# An antibody Fv against a tail-completion protein

A tryptophan was the only aromatic residue in this site on the tail-completion protein, a surface of hydrophobic and polar strands bordered by a short helix. The binder was an antibody Fv. Every structure and effect on binding described here was computed, not measured.

Target sequence: MSYINALKEISEYVGANWTATPVVYVNAPQPSIPSTGQYAGCYIRIYGAPTTTEVELSESKRRLEQGLMTLDIHVPDDRAYLLADELTRLALPLFNNLAYNGVKAWATEVNNNAGYFDDGSHVTRISIDYICDYDLV

Starting design: VH: QVQLQQSGAELVRPGTSVKVSCKASGYSFERYFTQWIKQRPGQGLEWIGVIFALFDALDYNANFKGKATLTADKSSSIVYMQLSSLTSDDSAVYFCARGEIEGKYAMDYWGQGTTLTVSS VL: DVVMTQTPLSLPVSLGDQASISCSSSQSLLDSDGNTYLHWYLQKPGQSPKLLIYKVSNRFSGVPDRFSGSGSGTYFTLKISRVEAEDLGVYFCSQGLELPVTFGGGTKLEIK

Predicted starting complex, target first:
Amino acid sequence: MSYINALKEISEYVGANWTATPVVYVNAPQPSIPSTGQYAGCYIRIYGAPTTTEVELSESKRRLEQGLMTLDIHVPDDRAYLLADELTRLALPLFNNLAYNGVKAWATEVNNNAGYFDDGSHVTRISIDYICDYDLV
Amino acid sequence: QVQLQQSGAELVRPGTSVKVSCKASGYSFERYFTQWIKQRPGQGLEWIGVIFALFDALDYNANFKGKATLTADKSSSIVYMQLSSLTSDDSAVYFCARGEIEGKYAMDYWGQGTTLTVSS
Amino acid sequence: DVVMTQTPLSLPVSLGDQASISCSSSQSLLDSDGNTYLHWYLQKPGQSPKLLIYKVSNRFSGVPDRFSGSGSGTYFTLKISRVEAEDLGVYFCSQGLELPVTFGGGTKLEIK
Repeated sequence: MSYINALKEISEYVGANWTATPVVYVNAPQPSIPSTGQYAGCYIRIYGAPTTTEVELSESKRRLEQGLMTLDIHVPDDRAYLLADELTRLALPLFNNLAYNGVKAWATEVNNNAGYFDDGSHVTRISIDYICDYDLV
Repeated sequence: QVQLQQSGAELVRPGTSVKVSCKASGYSFERYFTQWIKQRPGQGLEWIGVIFALFDALDYNANFKGKATLTADKSSSIVYMQLSSLTSDDSAVYFCARGEIEGKYAMDYWGQGTTLTVSS
Repeated sequence: DVVMTQTPLSLPVSLGDQASISCSSSQSLLDSDGNTYLHWYLQKPGQSPKLLIYKVSNRFSGVPDRFSGSGSGTYFTLKISRVEAEDLGVYFCSQGLELPVTFGGGTKLEIK
């Protein structure tokens, strides 16, 4: 199996399968966030930890990578306890033993007390572990 | 609760083979390394090899290639180590141990050990 | 293979003493990811080894804060601020940077 950029693959999966709100990616133009509708003012952010851990198993000629990523659910403060829990319930199934393009991922923690972002939105944080493997050349 | 339960003590004759088991419970067994370690009396710890069942990935210490064979049964969460062509030098306590990739072979939980005696 | 050297081989103490164990490696244990893969284990009499410290200074779950690890590159130290009876046994350092995993020869912490 060729080299895998696990953060890219997971982000593509989320972008293809998440329709409730906009998705904000690191290093991408900020999308328009609707001011009307069921989830007005809501969005998610998805990003990885700064480092990953890689190991090499020479006998089987495999390279294994483990990393962390985060999905933050942002809800306007005045709507937080109605919508944060609902959006969390919509997001968690994406990470129920995800297997996508050589990446295995699963949610490990939901922190609904992750505080507030600079824009005043309430943050619920989903922590996600992932593991992938690929052949040594 | 994380637990690794090893098979019981073995008394065997030289030239035979033995298969030691390590049953995992309380965690998603296939997402962790399982490593094997040898300890002879009065001697330190010697690493035998590792298996990562999720991807059927493994590696061995060169000193144990041809001596040890690691396999896993994912459905029962058991790792096996077979030792072949036994000699008295193989008499030792053998441990299995768990670890995450993130810790790079740190061994966070250990089995209770299996005593192997190869009698002449 | 990376050679791990521990000193001392035996460390007699009185309960309540401070204790210090040294470990050195034949090459740097610093990885390109910025982590140093040096670990410490305690094996009490008749038991399996147990993880104490991973990646130089991180205490494993349930390990008392009287245990601390330090060091960098090729030289590392485990310290016990006040030795208790439950701390007696053999201490091993280990490197996980390169396979095969290798261990120090052990340090027996015992009563004077």

Binder residues are marked VH or VL and numbered sequentially along each chain, not by an antibody scheme. Each trial was made from the best design so far, called the parent, and compared with it.

## CDR-L1 and the rim of the site

In trial 1, VL D33N was predicted to stabilize the complex, and it was carried forward. The aspartate, in CDR-L1, had made no lasting contact, whereas the asparagine hydrogen-bonded to the backbone of target T52. An amide is similar in size to a carboxylate but can donate a hydrogen bond, which probably suited this backbone.

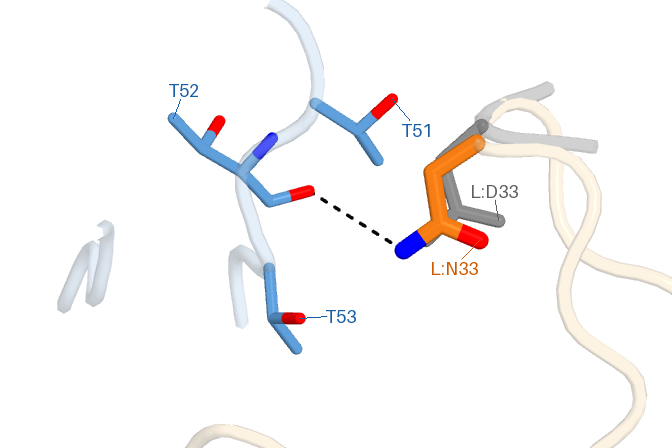
VL D33N beside target T51, T52 and T53, with the old side chain gray, the new one orange and the target's residues blue. These views use one predicted model apiece and draw its polar contacts as dashes; the text goes by what most predictions agree on, which may be fewer bonds.

Trial 2 made VL Y37N in the same loop, and the predicted effect was negative, so the parent stood. The tyrosine had only grazed target T53, and the asparagine had no steady partner. Elsewhere, VH F33 gained packing on target L57, but VH Y105 lost it, and VH K104 came away from target V55. The VL ring may therefore have helped to position CDR-H3.

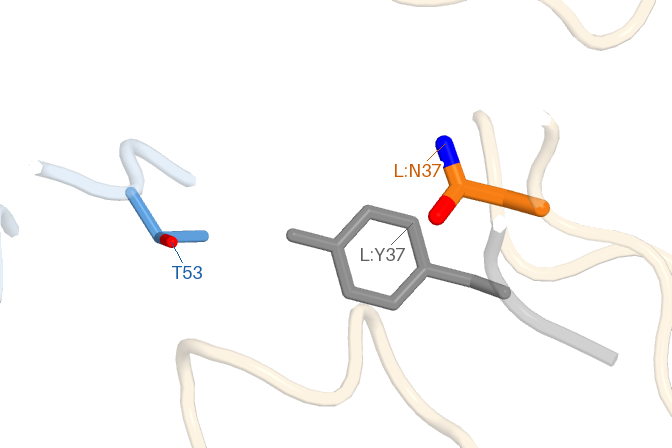
VL Y37N beside target T53.

Trial 3 combined VH R31H, VH E102Y and VL N33E, which left predicted binding about the same and were not kept. In CDR-H1, the histidine preserved the arginine's hydrogen bond to target N97 and its packing on the tryptophan, W106, while adding a hydrogen bond to that residue. In CDR-H3, VH Y102 bonded to target Q66 through its backbone, as the glutamate had. VL E33, however, lost the bond to target T52, and VH I101 lost its bond to target Q66. These and other gains and losses may have cancelled.

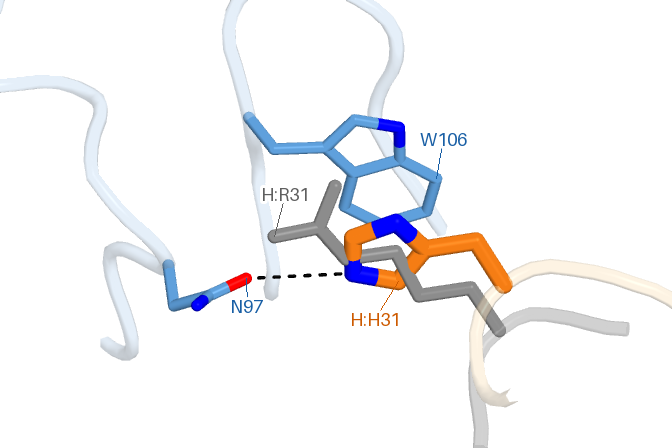
VH R31H with target N97 and W106.

## The hydrophobic strands and the short helix

Trial 4 introduced VH F33L, VH F55Y and VH Y105F. The variant was more likely to bind, by the model, and became the parent. In CDR-H2, VH Y55 still lay against target L64, I131, C132 and D133, and it gained a hydrogen bond to the I131 backbone while giving up contacts with target R62 and K104. In CDR-H3, VH F105 covered target V55 and L57 as the tyrosine had, a nonpolar job needing no hydroxyl. In CDR-H1, VH L33 merely brushed target L64, where the phenylalanine had packed on both V55 and L64. New hydrogen bonds also joined VH E100 to target Q66 and the VH E102 backbone to target T53. No single substitution could be credited.

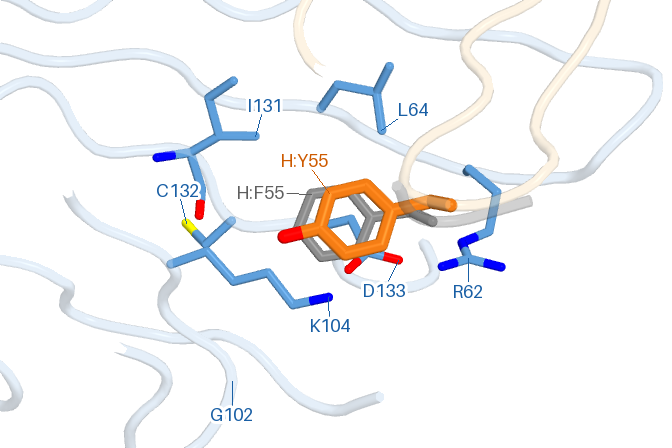
VH F55Y among target R62, L64, K104, I131, C132 and D133.

In trial 5, VH L58Q, VH D59R and VL N33H were predicted to weaken binding greatly and were discarded. The variant could not be placed reliably on the target, so only the parent's contacts offered clues. There, CDR-H2 met the short helix: VH L58 packed on target E59 and bonded through its backbone to S60, while VH D59 hydrogen-bonded to the backbone of target S58 and E59. Arginine might seem a better neighbour for a glutamate, but it cannot accept hydrogen bonds from backbone amides as aspartate can. That loss was one possible cause.

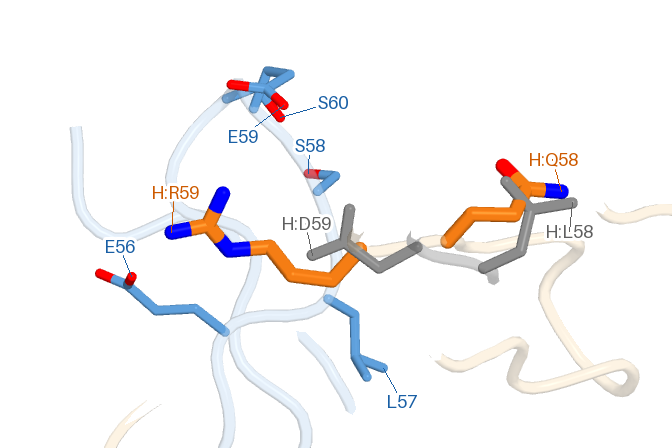
VH D59R and VH L58Q beside target E56 through S60.

Trial 6 tested VH R31Y, VH Y55N and VH D59Y, with a strongly negative predicted effect, and the parent was retained. No dependable arrangement of the complex emerged. Asparagine would offer target L64 and I131 much less surface than the VH Y55 ring, and the new tyrosines might have disturbed the bonds to target N97 and the helix backbone. These possibilities could not be separated.

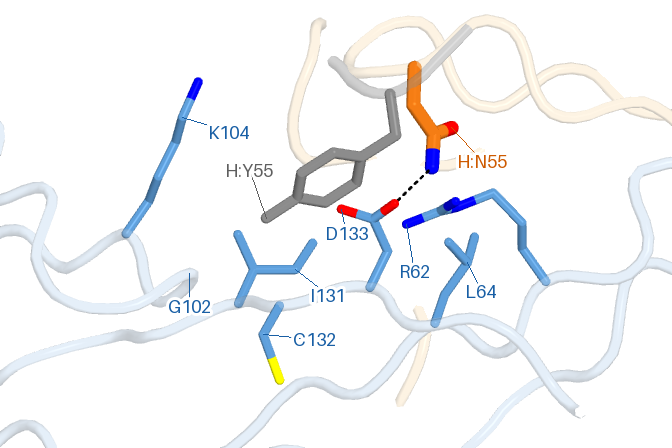
VH Y55N with target R62, L64, K104, I131 and D133.

With VH L54F, VH L58S and VL N33Y, the design in trial 7 was far less likely to bind, by the model, and was set aside. Its position on the target was uncertain. In the parent, VH L54 had rested on target K104, VH L58 on target E59, and VL N33 had bonded to target T52. The larger rings may have fitted poorly, or serine may have been too short to pack against the helix.

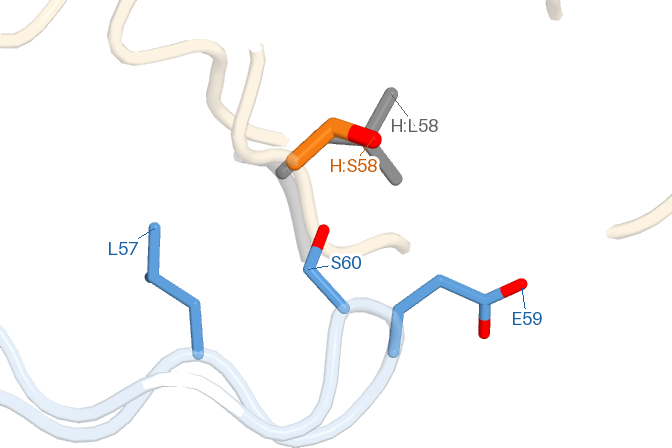
VH L58S near target L57, E59 and S60.

## CDR-H3 and the other VH loops

Trial 8 made VH E102Q alone. Its predicted effect was roughly neutral, and the parent stayed. The glutamine kept the backbone bond to target Q66 and added packing there, but lost the backbone bond to target T53. Nearby, VH E100 lost both its bond to target Q66 and its close approach to the like charge of target D129, which may have been an even trade.

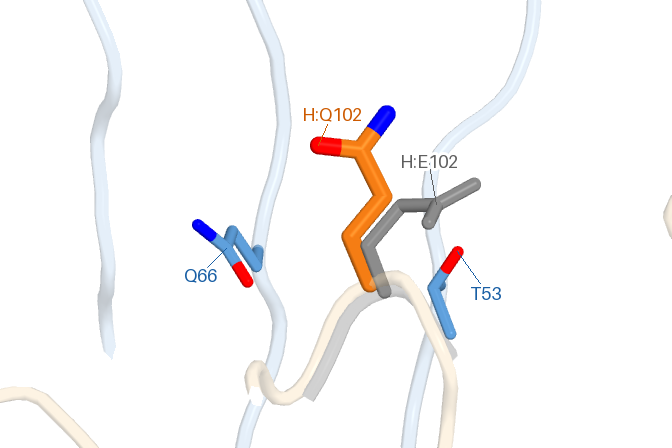
VH E102Q with target T53 and Q66.

In trial 9, VH L58Q, VH D59P and VH F105W were predicted to destabilize the complex severely, and none was kept. The modelled complex was too uncertain to supply contacts. Proline removed the carboxylate that had faced the helix backbone and would also constrain CDR-H2, while tryptophan may have crowded target V55 and L57. As in trials 5 and 6, replacing VH D59 accompanied a large predicted loss without being isolated as its cause.

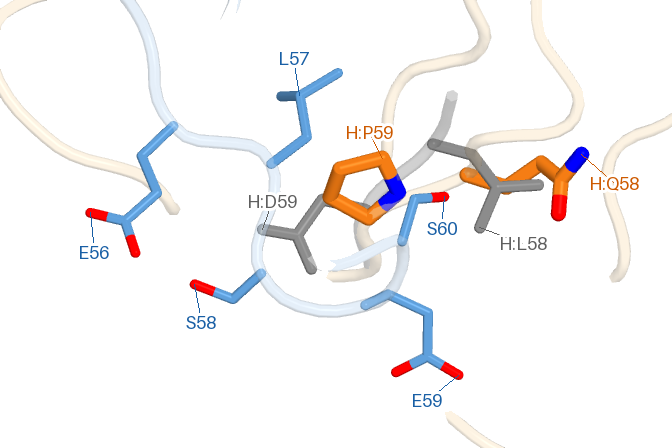
VH D59P and VH L58Q, overlaid on the parent's pose, beside target E56 through S60.

Trial 10 brought together VH S28T, VH L33F and VH E102Q, which were predicted to strengthen binding and all entered the parent. The restored VH F33 lay across target V55, L57 and L64, a hydrophobic patch that leucine had hardly reached, and VH Y55 regained contact with target K104. VH Q102 behaved as in trial 8, and VH position 28 had no steady contact before or after. Since the glutamine alone had changed little, the ring was the likeliest contributor, although it was not tested separately.

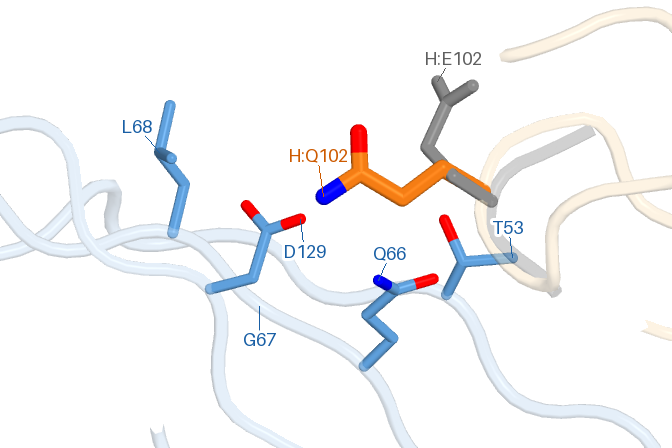
VH E102Q with target T53, Q66, G67, L68 and D129.

## CDR-H2 and CDR-L3

In trial 11, VH Y55F was predicted to destabilize the complex, so the tyrosine remained. Both rings packed on target L64, K104, I131 and D133, and phenylalanine even added contact with target C132 and a backbone bond to target R62. The tyrosine's hydrogen bond from trial 4 was not seen in this parent, so the contacts did not explain the preference for the hydroxyl.

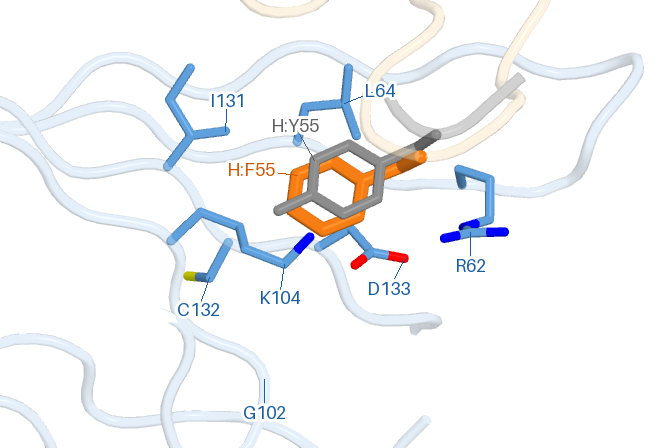
VH Y55F among target R62, L64, K104, I131, C132 and D133.

The substitution in trial 12, VL E98Q, made no appreciable difference to predicted binding and was not adopted. Neither side chain at this CDR-L3 position engaged the target steadily, which probably explained why the charge mattered little.

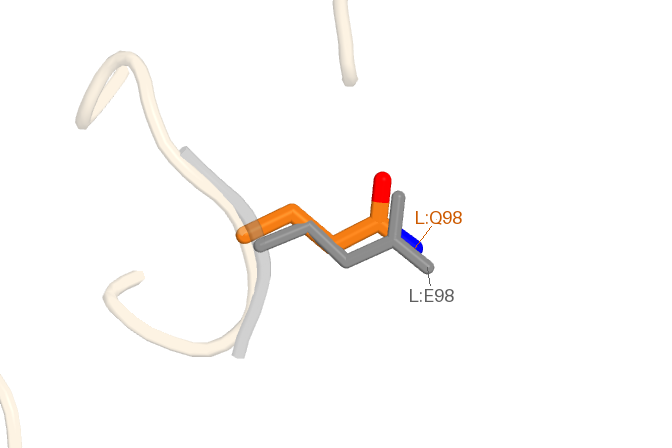
VL E98Q, with no target residue near enough to be drawn.

Trial 13 combined VH F52L, VH L58I and VH G103N. By the model, the variant was about as likely to bind as the parent, which was retained. VH L52 only skimmed target L64, where the ring had packed on L64 and I131. VH I58 kept the backbone bonding to target S60 but lost contact with E59, and VH I101 lost its packing on target T53, V55 and L64. VH N103, like the glycine, found no steady partner. A new backbone bond from VH Q102 to target T53, and packing of VL N33 on target T51, may have compensated.

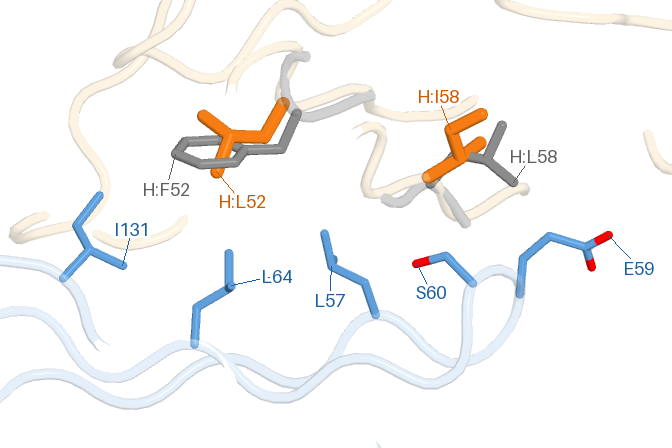
VH L58I and VH F52L with target L57, E59, S60, L64 and I131.

Trial 14 isolated VH L58I, which was predicted to weaken binding and was dropped. Again the backbone bonding to target S60 survived while the packing on target E59 disappeared. Isoleucine branches closer to the backbone than leucine and perhaps fitted the helix less well. The accompanying substitutions in trial 13 may have offset this cost.

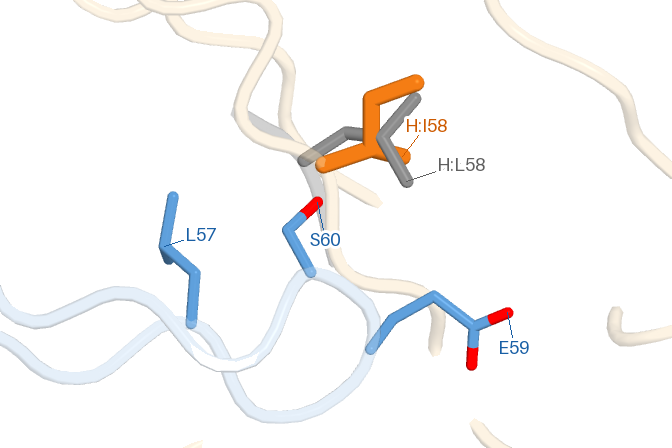
VH L58I near target L57, E59 and S60.

## The whole interface

The best design came from trial 10 and differed from the start by VH S28T, VH F55Y, VH E102Q, VH Y105F and VL D33N. It was predicted to be far more likely to bind than the starting design, with moderate confidence in the modelled interface.

Final design: VH: QVQLQQSGAELVRPGTSVKVSCKASGYTFERYFTQWIKQRPGQGLEWIGVIFALYDALDYNANFKGKATLTADKSSSIVYMQLSSLTSDDSAVYFCARGEIQGKFAMDYWGQGTTLTVSS VL: DVVMTQTPLSLPVSLGDQASISCSSSQSLLDSNGNTYLHWYLQKPGQSPKLLIYKVSNRFSGVPDRFSGSGSGTYFTLKISRVEAEDLGVYFCSQGLELPVTFGGGTKLEIK

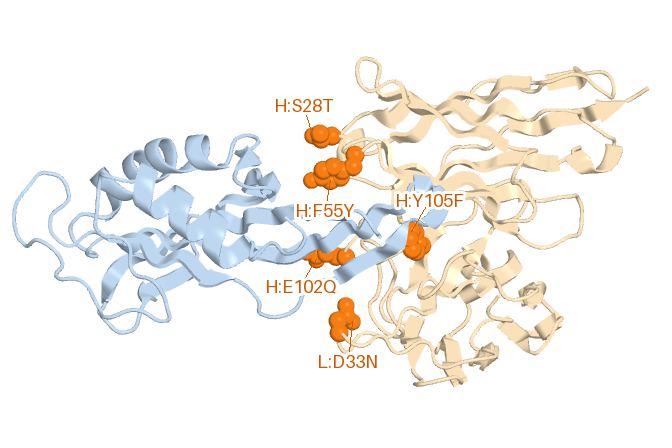
The final complex, with the target pale blue, the binder pale orange and the side chains that differ from the start as orange spheres.

The predictions favored large nonpolar or aromatic side chains over target V55, L57, L64 and I131, supplied by VH F33, F52, Y55, I101 and F105, with tyrosine preferred to phenylalanine at VH 55. At the helix, they favored leucine over isoleucine at VH 58 and, less certainly, a small hydrogen-bond acceptor at VH 59, while VH K65 paired with the charge of target E59. At the rim, they favored an amide at VL 33 for the target T52 backbone and retention of the VL Y37 ring. VH 102 bonded through its backbone and tolerated different side chains. The changes most to avoid were combinations replacing VH D59 or making VH 58 polar, all of which brought large predicted losses.